The target is a bacterial FAS1-like dehydratase domain-containing protein.

Target sequence: MLTEEVTKLIGKSGQPMILEVERGAIRKFADAVGDKNPLYWDDEYARNSRYGSIIAPPGFFGWPVKWDSPMPFLPAIRDELIMALINAGYPRIVDGGIEFEFCQPVRFGDTLVAVAKISDIYTRESKGGTLVISVTETSYTNQHGTLVALACQTLINR

Starting minibinder sequence: GYRVRIEPDEDDEENRVIVTIIYDDDDDPEEKTIIIVVSRDGAEVVGADPDPETAQEIIDYLRGPIIINVAFSAGLAPAPKLLN

A model of the two together, with the target as the first chain:
């Protein structure tokens, strides 16, 4: 059974993080993942596209080098969750996967606000014992208040 | 829009990662799926509703999240370097 120290985290949000979408950062991300699509660097090509400007590749805003934190690709609220689960007797961390929903294009010059929330924590029984499943949902909204992406990450603790 | 799921293959001890892309076209409301299995030897499309050329275009567009999260899942005791 999960303790109150763990269950009280359900629904808790971390601090909002501000992400500025800069053309140089877009280019670095595209280069790092080997994506040569001219939408990410060629002004004329991008201007003539349906987007009208250079866009960020999907998942650009989740790239860890953009976040200035001890766990740059993970929201800080996840550190709190992990410590609570370790202290509750579940120190082994296993990746349970991630799901993205890409809702709107992101253009250079956009400002995104990322907010992570612990949406659920529950248990599942396996042959190796109890697994604690936690889901963290990160929303990305632009400067107009529009949701541009959603990421749901599942962690497994045992 | 696109939904992309990237998760370890629970039924395989070879550290394979399953990528599922789900989408619909503006002109066709039926959801379409592309399923990719990524292993040490590379990536293989194991199911795709669209033709291979269309499937590849979608995969190419989504390569960023795929590459990053496949690498993370494959070495899960998350590589401390990626965390710091």
């Amino acid at each position: 059974m999960l303790t109150e120290e763990v269950t009280k985290l359900i629904g808790k949000s971390g601090q909002p993080m501000i992400l500025e979408v800069e053309r140089g950062a877009i280019r670095k991300f595209a280069d790092a993942v080997g994506d040569k699509n001219p939408l990410y660097w060629d002004d004329e090509y991008a201007r003539n596209s349906r987007y009208g400007s250079i866009i960020a590749p999907p998942g650009f805003f989740g790239w860890p080098v953009k976040w200035d934190s001890p766990m740059p690709f993970l929201p800080a609220i996840r550190d709190e969750l992990i410590m609570a689960l370790i202290n509750a007797g579940y120190p082994r961390i296993v990746d349970g996967g991630i799901e993205f929903e890409f809702c709107q294009p992101v253009r250079f010059g956009d400002t995104l606000v990322a907010v992570a929330k612990i949406s659920d924590i529950y248990t599942r029984e396996s042959k190796g014992g109890t697994l604690v499943i936690s889901v963290t949902e990160t929303s990305y909204t632009n400067q107009h208040g529009t949701l541009v992406a959603l990421a749901c990450q599942t962690l497994i603790n045992r | 829009g696109y939904r992309v799921r990237i998760e370890p293959d629970e039924d395989d001890e070879e550290n394979r990662v399953i990528v599922t892309i789900i989408y619909d076209d503006d002109d066709d409301p039926e959801e379409k799926t592309i399923i990719i299995v990524v292993s040490r030897d590379g990536a293989e499309v194991v199911g795709a509703d669209p033709d291979p050329e269309t499937a590849q275009e979608i995969i190419d567009y989504l390569r960023g999240p795929i590459i990053i999260n496949v690498a993370f899942s494959a070495g899960l005791a998350p590589a401390p370097k990626l965390l710091n």

All structures and binding outcomes here are computed predictions, not measurements.

Trial 1 puts R3->M, V4->Q and N69->D into the binder, which greatly weakens predicted binding. On the starting binder's first strand, R3 forms a salt bridge with target E99, while V4 pairs its backbone with target F100 and rests against F102. Binder N69, on the helix, lies against target I98 and F100. The variant cannot be placed reliably, but losing a charge pair and bringing more polarity to a hydrophobic patch are plausible costs. The starting design remains the reference.

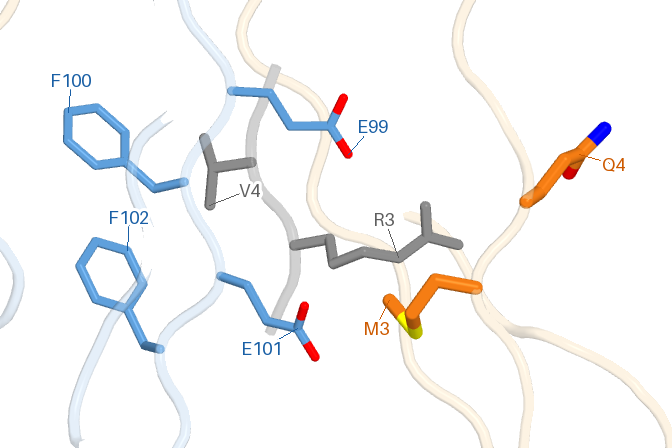
R3->M and V4->Q overlaid on the earlier pose, with old side chains gray, new ones orange, and target E99, F100, E101 and F102 blue. In every panel, a dashed line is a polar contact in that particular model; the text follows the consensus of the predictions, so the two can differ.

In trial 2, if the binder takes Y2->F, P65->A and I68->T, binding is predicted to improve. Binder F2 keeps the backbone hydrogen bond to target F102. In the helix, P65 lay against target P58, F100 and F102; A65 still meets F102 and now hydrogen-bonds to the backbone of P58. Binder T68 retains target F29 but gives up V33 and W63. Alanine has the amide hydrogen that proline lacks, which may explain the gain, though no substitution is tested alone. All three carry forward into the new reference.

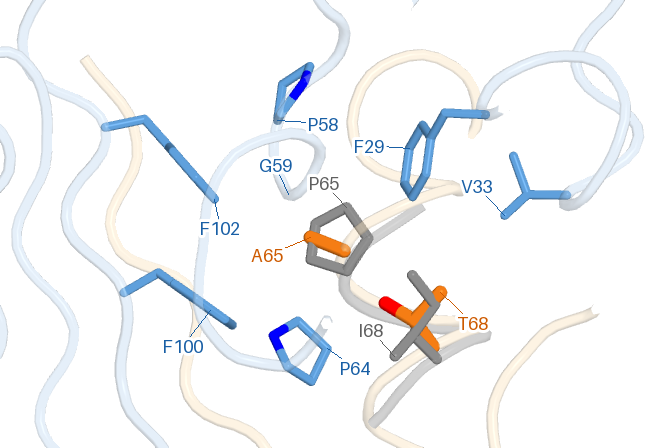
P65->A and I68->T beside target F29, V33, P58, F100 and F102.

Relative to this reference, I6->W, P8->K and L62->I in trial 3 make the modelled interaction far weaker. On the binder's first strand, W6 keeps its backbone bond and adds packing with target I98 and F100, while K8 loses proline's faint contact with target D95 to G97. Binder I62 holds target P58 but no longer reaches F102. Although binder F2 and R3 gain contacts, R63, A65 and N69 lose some, suggesting that the strand gains at the helix's expense.

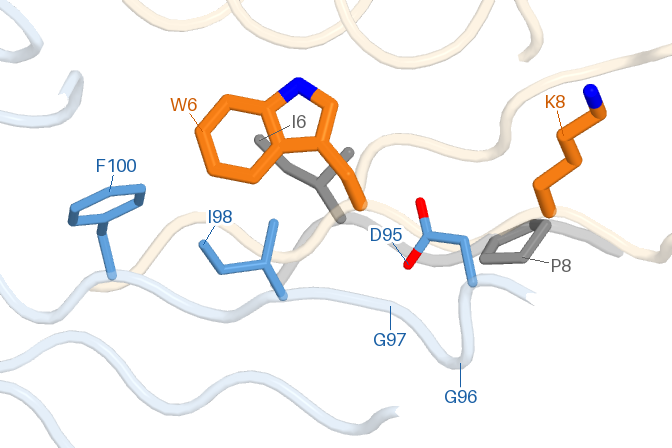
I6->W and P8->K beside target D95, G96, G97, I98 and F100.

Introducing I67->V and P80->A in trial 4 keeps predicted affinity about level. Valine settles against target V33, which the binder's isoleucine only grazed, and loop position 80 has no lasting contact either way. The reference is unchanged.

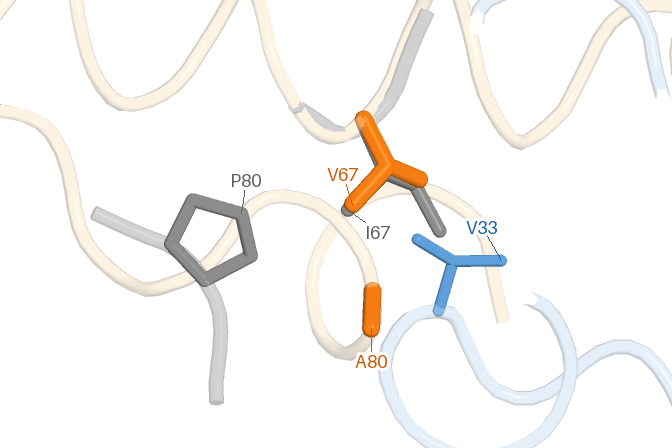
I67->V and P80->A, shown with target V33.

Trial 5 combines I67->V, F72->Y and L83->V, leaving predicted binding much as it is. Binder F72 lies against target K66 and D95; tyrosine keeps D95, trades K66 for W67 and hydrogen-bonds to target R78 and Q153. Binder V67 again meets target V33, and V83 loses a marginal contact with target K66. The new hydrogen bonds may only repay the cost of stripping water from the polar groups. Nothing carries forward.

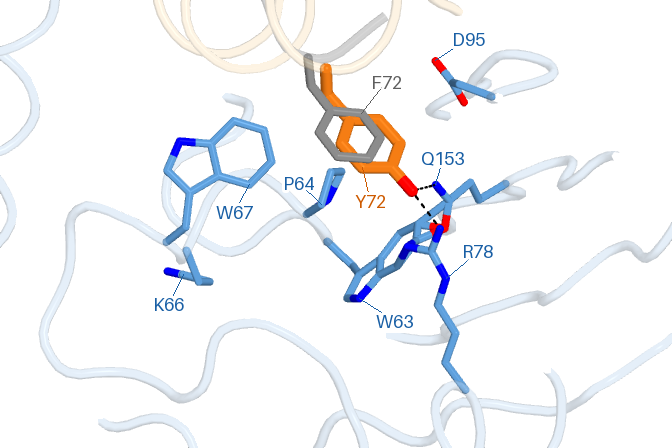
F72->Y among target K66, W67, R78, D95 and Q153.

If F72->R and S73->V are introduced, as in trial 6's counterpart at the helix, their order matters here, so trial 6 comes first: with F2->L, V4->S and R63->K, binding is expected to weaken. The binder's strand keeps its backbone bonds and L2 gains packing with target F102, but S4 and A65 both lose touch with that ring. Binder R63 bonded to the backbone of target V33 and leaned on D35, whereas lysine bonds to target G34. Poorer hydrophobic cover for F102 is one likely cost, inseparable here from the shifted hydrogen bond.

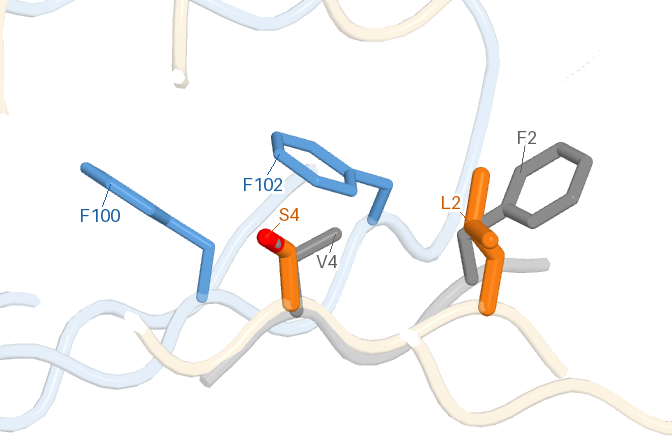
V4->S and F2->L beside target F100 and F102.

Compared with the reference, F72->R and S73->V in trial 7 make the predicted interaction stronger. Binder R72 gives up phenylalanine's contact with target K66 but stays against D95 and forms a salt bridge with it. Binder V73 exchanges serine's hydrogen bond to D95 for packing over target G97, where the lack of a side chain leaves backbone exposed. Binder I6 and I67 also close onto target I98 and V33, respectively. The substitutions look complementary, with arginine satisfying the carboxylate that serine releases, and both enter the reference.

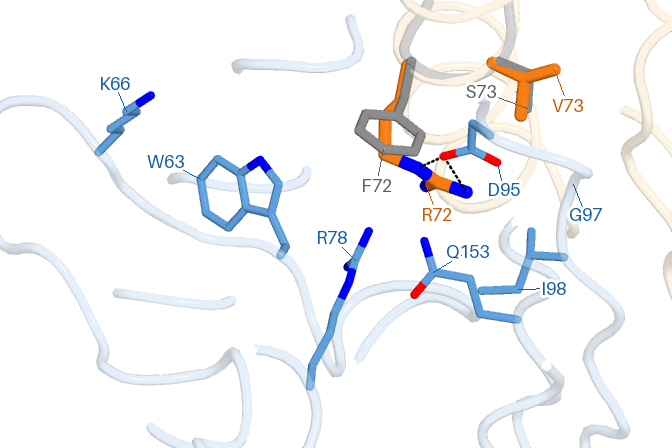
F72->R and S73->V near target K66, D95, G97 and I98.

Bringing D12->P, I67->V and P80->A into the binder in trial 8 roughly preserves its computed affinity. Loop positions 12 and 80 make no persistent target contact, and valine at 67 meets target V33 as isoleucine does. The reference stands.

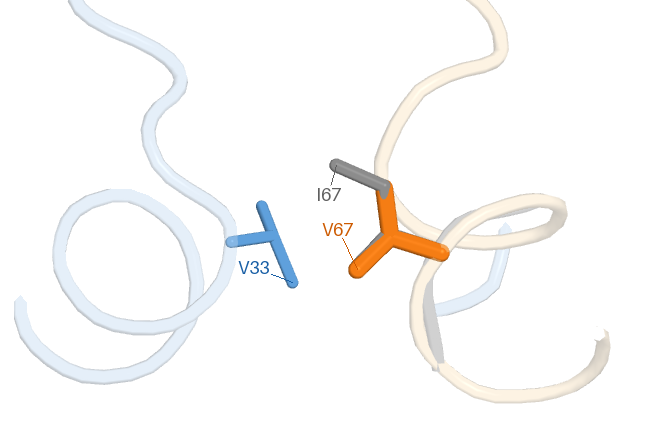
I67->V beside target V33.

Trial 9, with I35->T and I36->L, leaves predicted binding essentially unchanged. Both sit on the binder's third strand and engage the target neither before nor after, which probably explains the tolerance. Neither is kept.

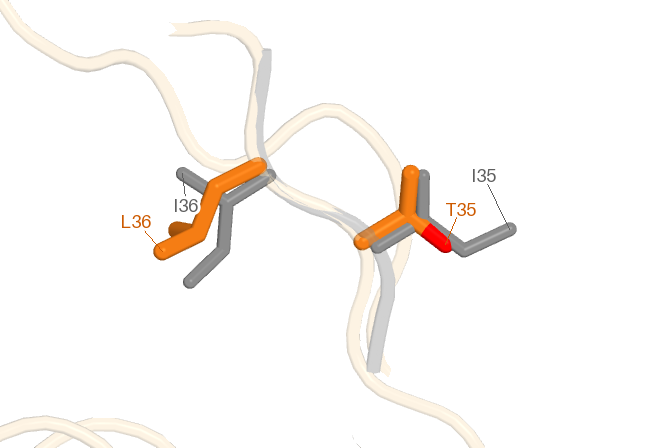
I35->T and I36->L, with no target residue close enough to draw.

If the binder takes A65->G and N69->F, as in trial 10, predicted binding falls sharply. Binder G65 loses the bond to target P58 and the packing with F100 and F102, only brushing D35. Binder F69 leaves target I98 and F100 for G62 and W63. The pose shifts, breaking binder R72's salt bridge, R63's hydrogen bond and P8's contact with target G96. Glycine may loosen the helix, and the bulky ring may not fit where asparagine sat.

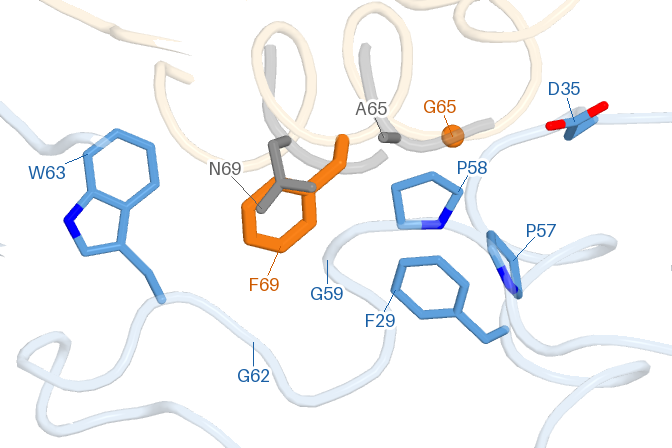
N69->F and A65->G near target D35, P58, G62 and W63, with the old binder overlaid on the new pose.

Against the reference, F2->I, D60->R and A65->Q in trial 11 make the modelled interaction weaker. Binder I2 adds packing with target F102, and position 60 only skims target D35 with either charge. Binder Q65 touches target G59, F100 and F102 but lacks alanine's backbone bond to P58. The pose moves, and binder V4 and I6 lose their packing, as might happen if glutamine were too long for this close approach.

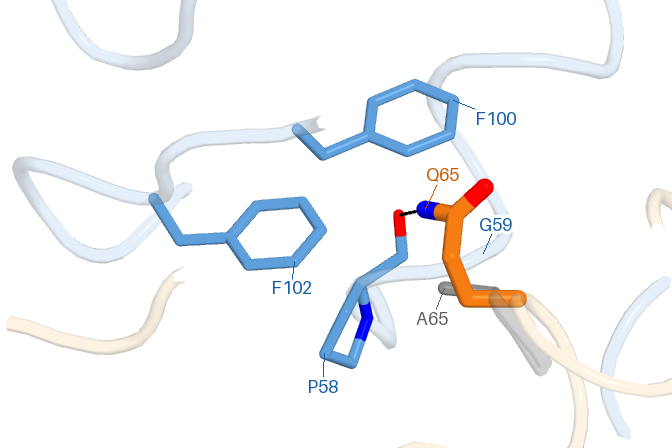
A65->Q among target P58, G59, F100 and F102.

Introducing I22->V and I67->V in trial 12 holds predicted affinity about steady. Position 22, on the binder's second strand, stays out of contact, and V67 still reaches target V33, so the trimmed methyl groups seem dispensable. The reference stays.

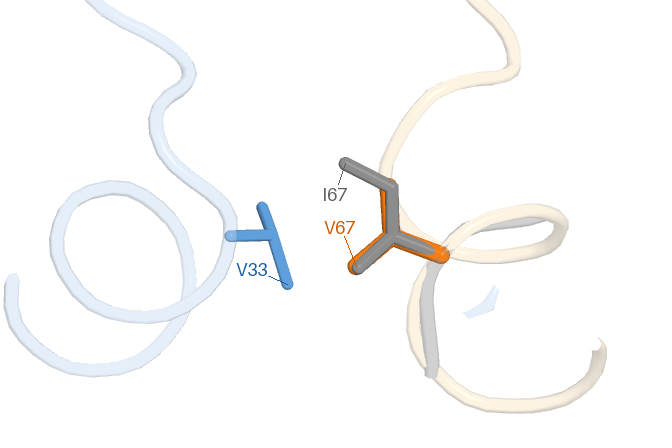
I67->V with target V33.

Trial 13 makes I35->T, A48->S and P80->A in the binder, with little effect on computed binding. These lie on the third strand, the fourth strand and a loop, and none holds a target contact in either form. They are not retained.

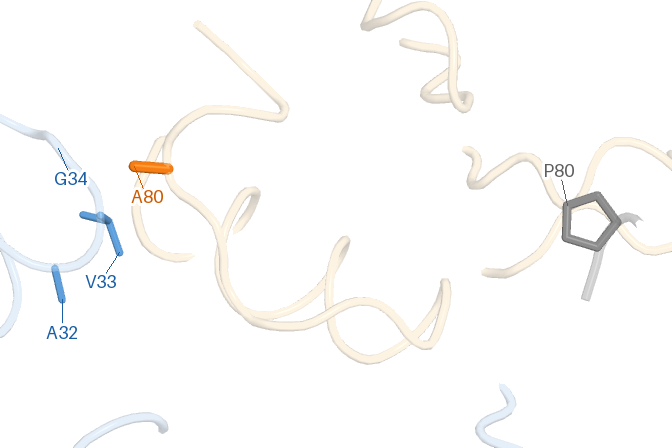
P80->A with target A32, V33 and G34, the old binder overlaid on the new pose.

If I6->W and G64->L go into the binder, as in trial 14, binding is predicted to weaken. Binder W6 again lies against target I98 and F100. On the helix, G64 hardly met the target, whereas leucine presses on target F29, V33, P57 and G59. Yet binder T68 loses target F29, and binder N69 loses target F100. Both designs carrying W6 cost N69 some packing, so added bulk may displace existing contacts, though either substitution could be responsible.

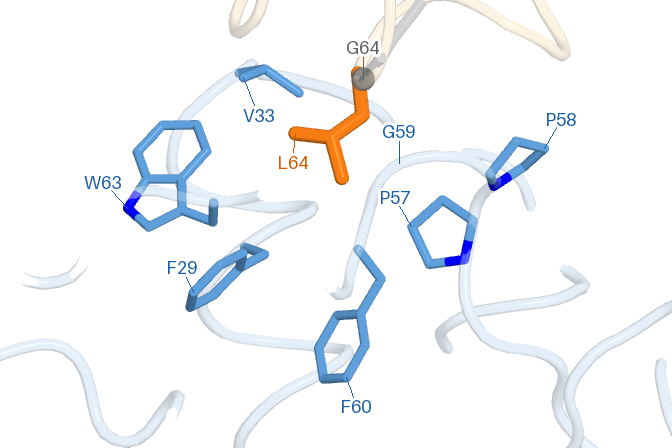
G64->L among target F29, V33, P57 and G59.

Relative to the reference, G1->S and Y61->F in trial 15 make the predicted interaction neither stronger nor weaker. The binder's first residue stays on the fringe near target F102. Binder F61 rests on target P58 as tyrosine did, suggesting that the ring serves without its hydroxyl. Neither substitution is adopted.

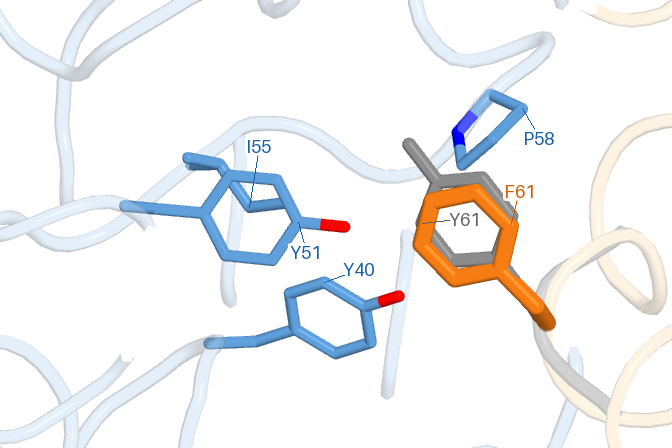
Y61->F near target Y40, Y51, I55 and P58.

Adding D24->S, D51->S and P80->A in trial 16 keeps expected affinity about the same. Binder loop positions 24 and 51 remain out of contact. Binder A80 now meets target V94, but with no evident benefit, and the reference holds.

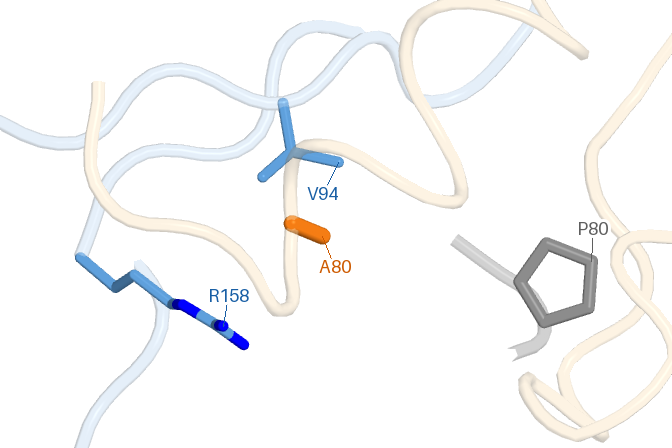
P80->A near target V94 and R158, with the old binder overlaid on the new pose.

Trial 17 pairs I67->V with P78->N and leaves modelled binding about where it is. Binder V67 maintains the contact with target V33, and loop position 78 has no stable partner as proline or asparagine. Neither carries forward.

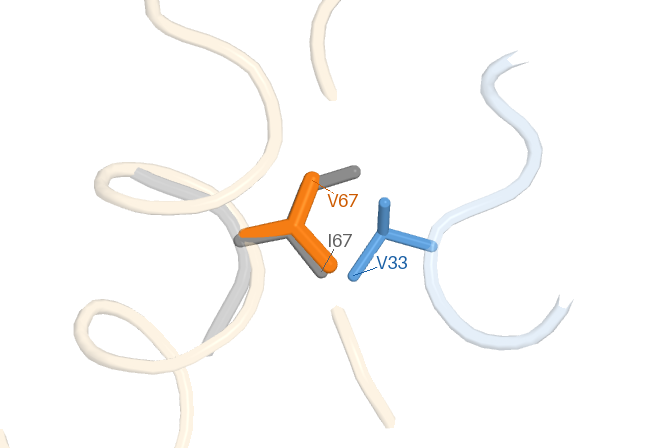
I67->V next to target V33.

In trial 18, if the binder receives F2->W, L62->I and R72->N, binding is expected to weaken. Binder W2 keeps its backbone bond and spreads over target P58 and F102, but binder I62 and A65 lose F102, as in trial 3. Binder N72, shorter and uncharged, scarcely reaches target D95. The lost salt bridge and poorer helix packing probably outweigh what tryptophan adds.

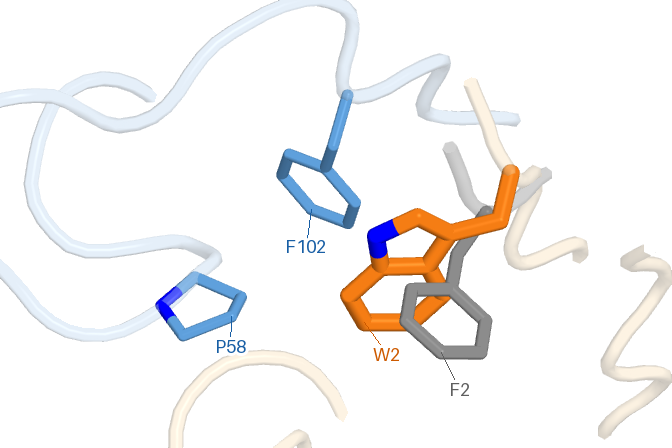
F2->W beside target P58 and F102.

The best design overall is the reference from trial 7, carrying Y2->F, P65->A, I68->T, F72->R and S73->V. It is predicted to bind far better than the start, with a confidently modelled interface.

Final sequence: GFRVRIEPDEDDEENRVIVTIIYDDDDDPEEKTIIIVVSRDGAEVVGADPDPETAQEIIDYLRGAIITNVARVAGLAPAPKLLN

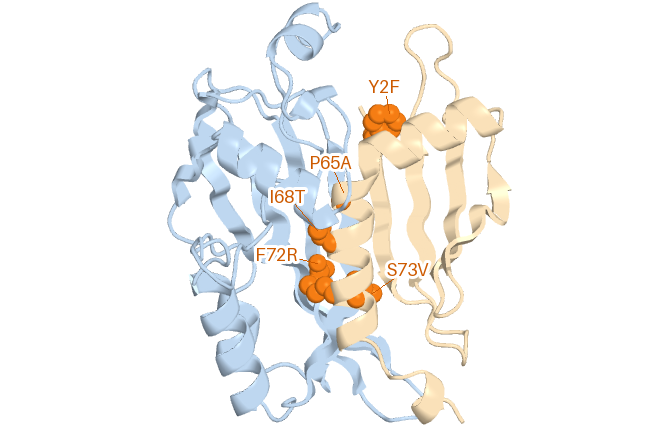
The final complex, with the target pale blue, the binder pale orange and side chains that differ from the start as orange spheres.

The predictions favor a binder that pairs a strand with the target's strand and seats a helix closely alongside. Binder positions 2, 4 and 6 make backbone bonds to target F102, F100 and I98, and the best design fills them with phenylalanine, valine and isoleucine. Between them, binder R3 and R5 complement target E99.

On the binder's helix, the favored combination has an aromatic ring at 61 against target P58, leucine at 62 reaching target F102, and arginine at 63 bonding to the backbone of target V33. Alanine at 65 offers a small side chain and a free backbone amide to target P58. Isoleucine or valine at 67 covers target V33, threonine at 68 meets target F29, and asparagine at 69 fits against target I98 and F100. Arginine at 72 and valine at 73 together suit target D95 and G97.

The predictions disfavor designs with polar residues at binder position 4, added bulk at 6 or 64, isoleucine at 62, glycine or glutamine at 65, aspartate or phenylalanine at 69, or asparagine at 72, although each was tried only alongside other substitutions. Changes to the binder's loops and other strands make little predicted difference, and extra packing is not favored when it comes at the cost of the helix's existing contacts.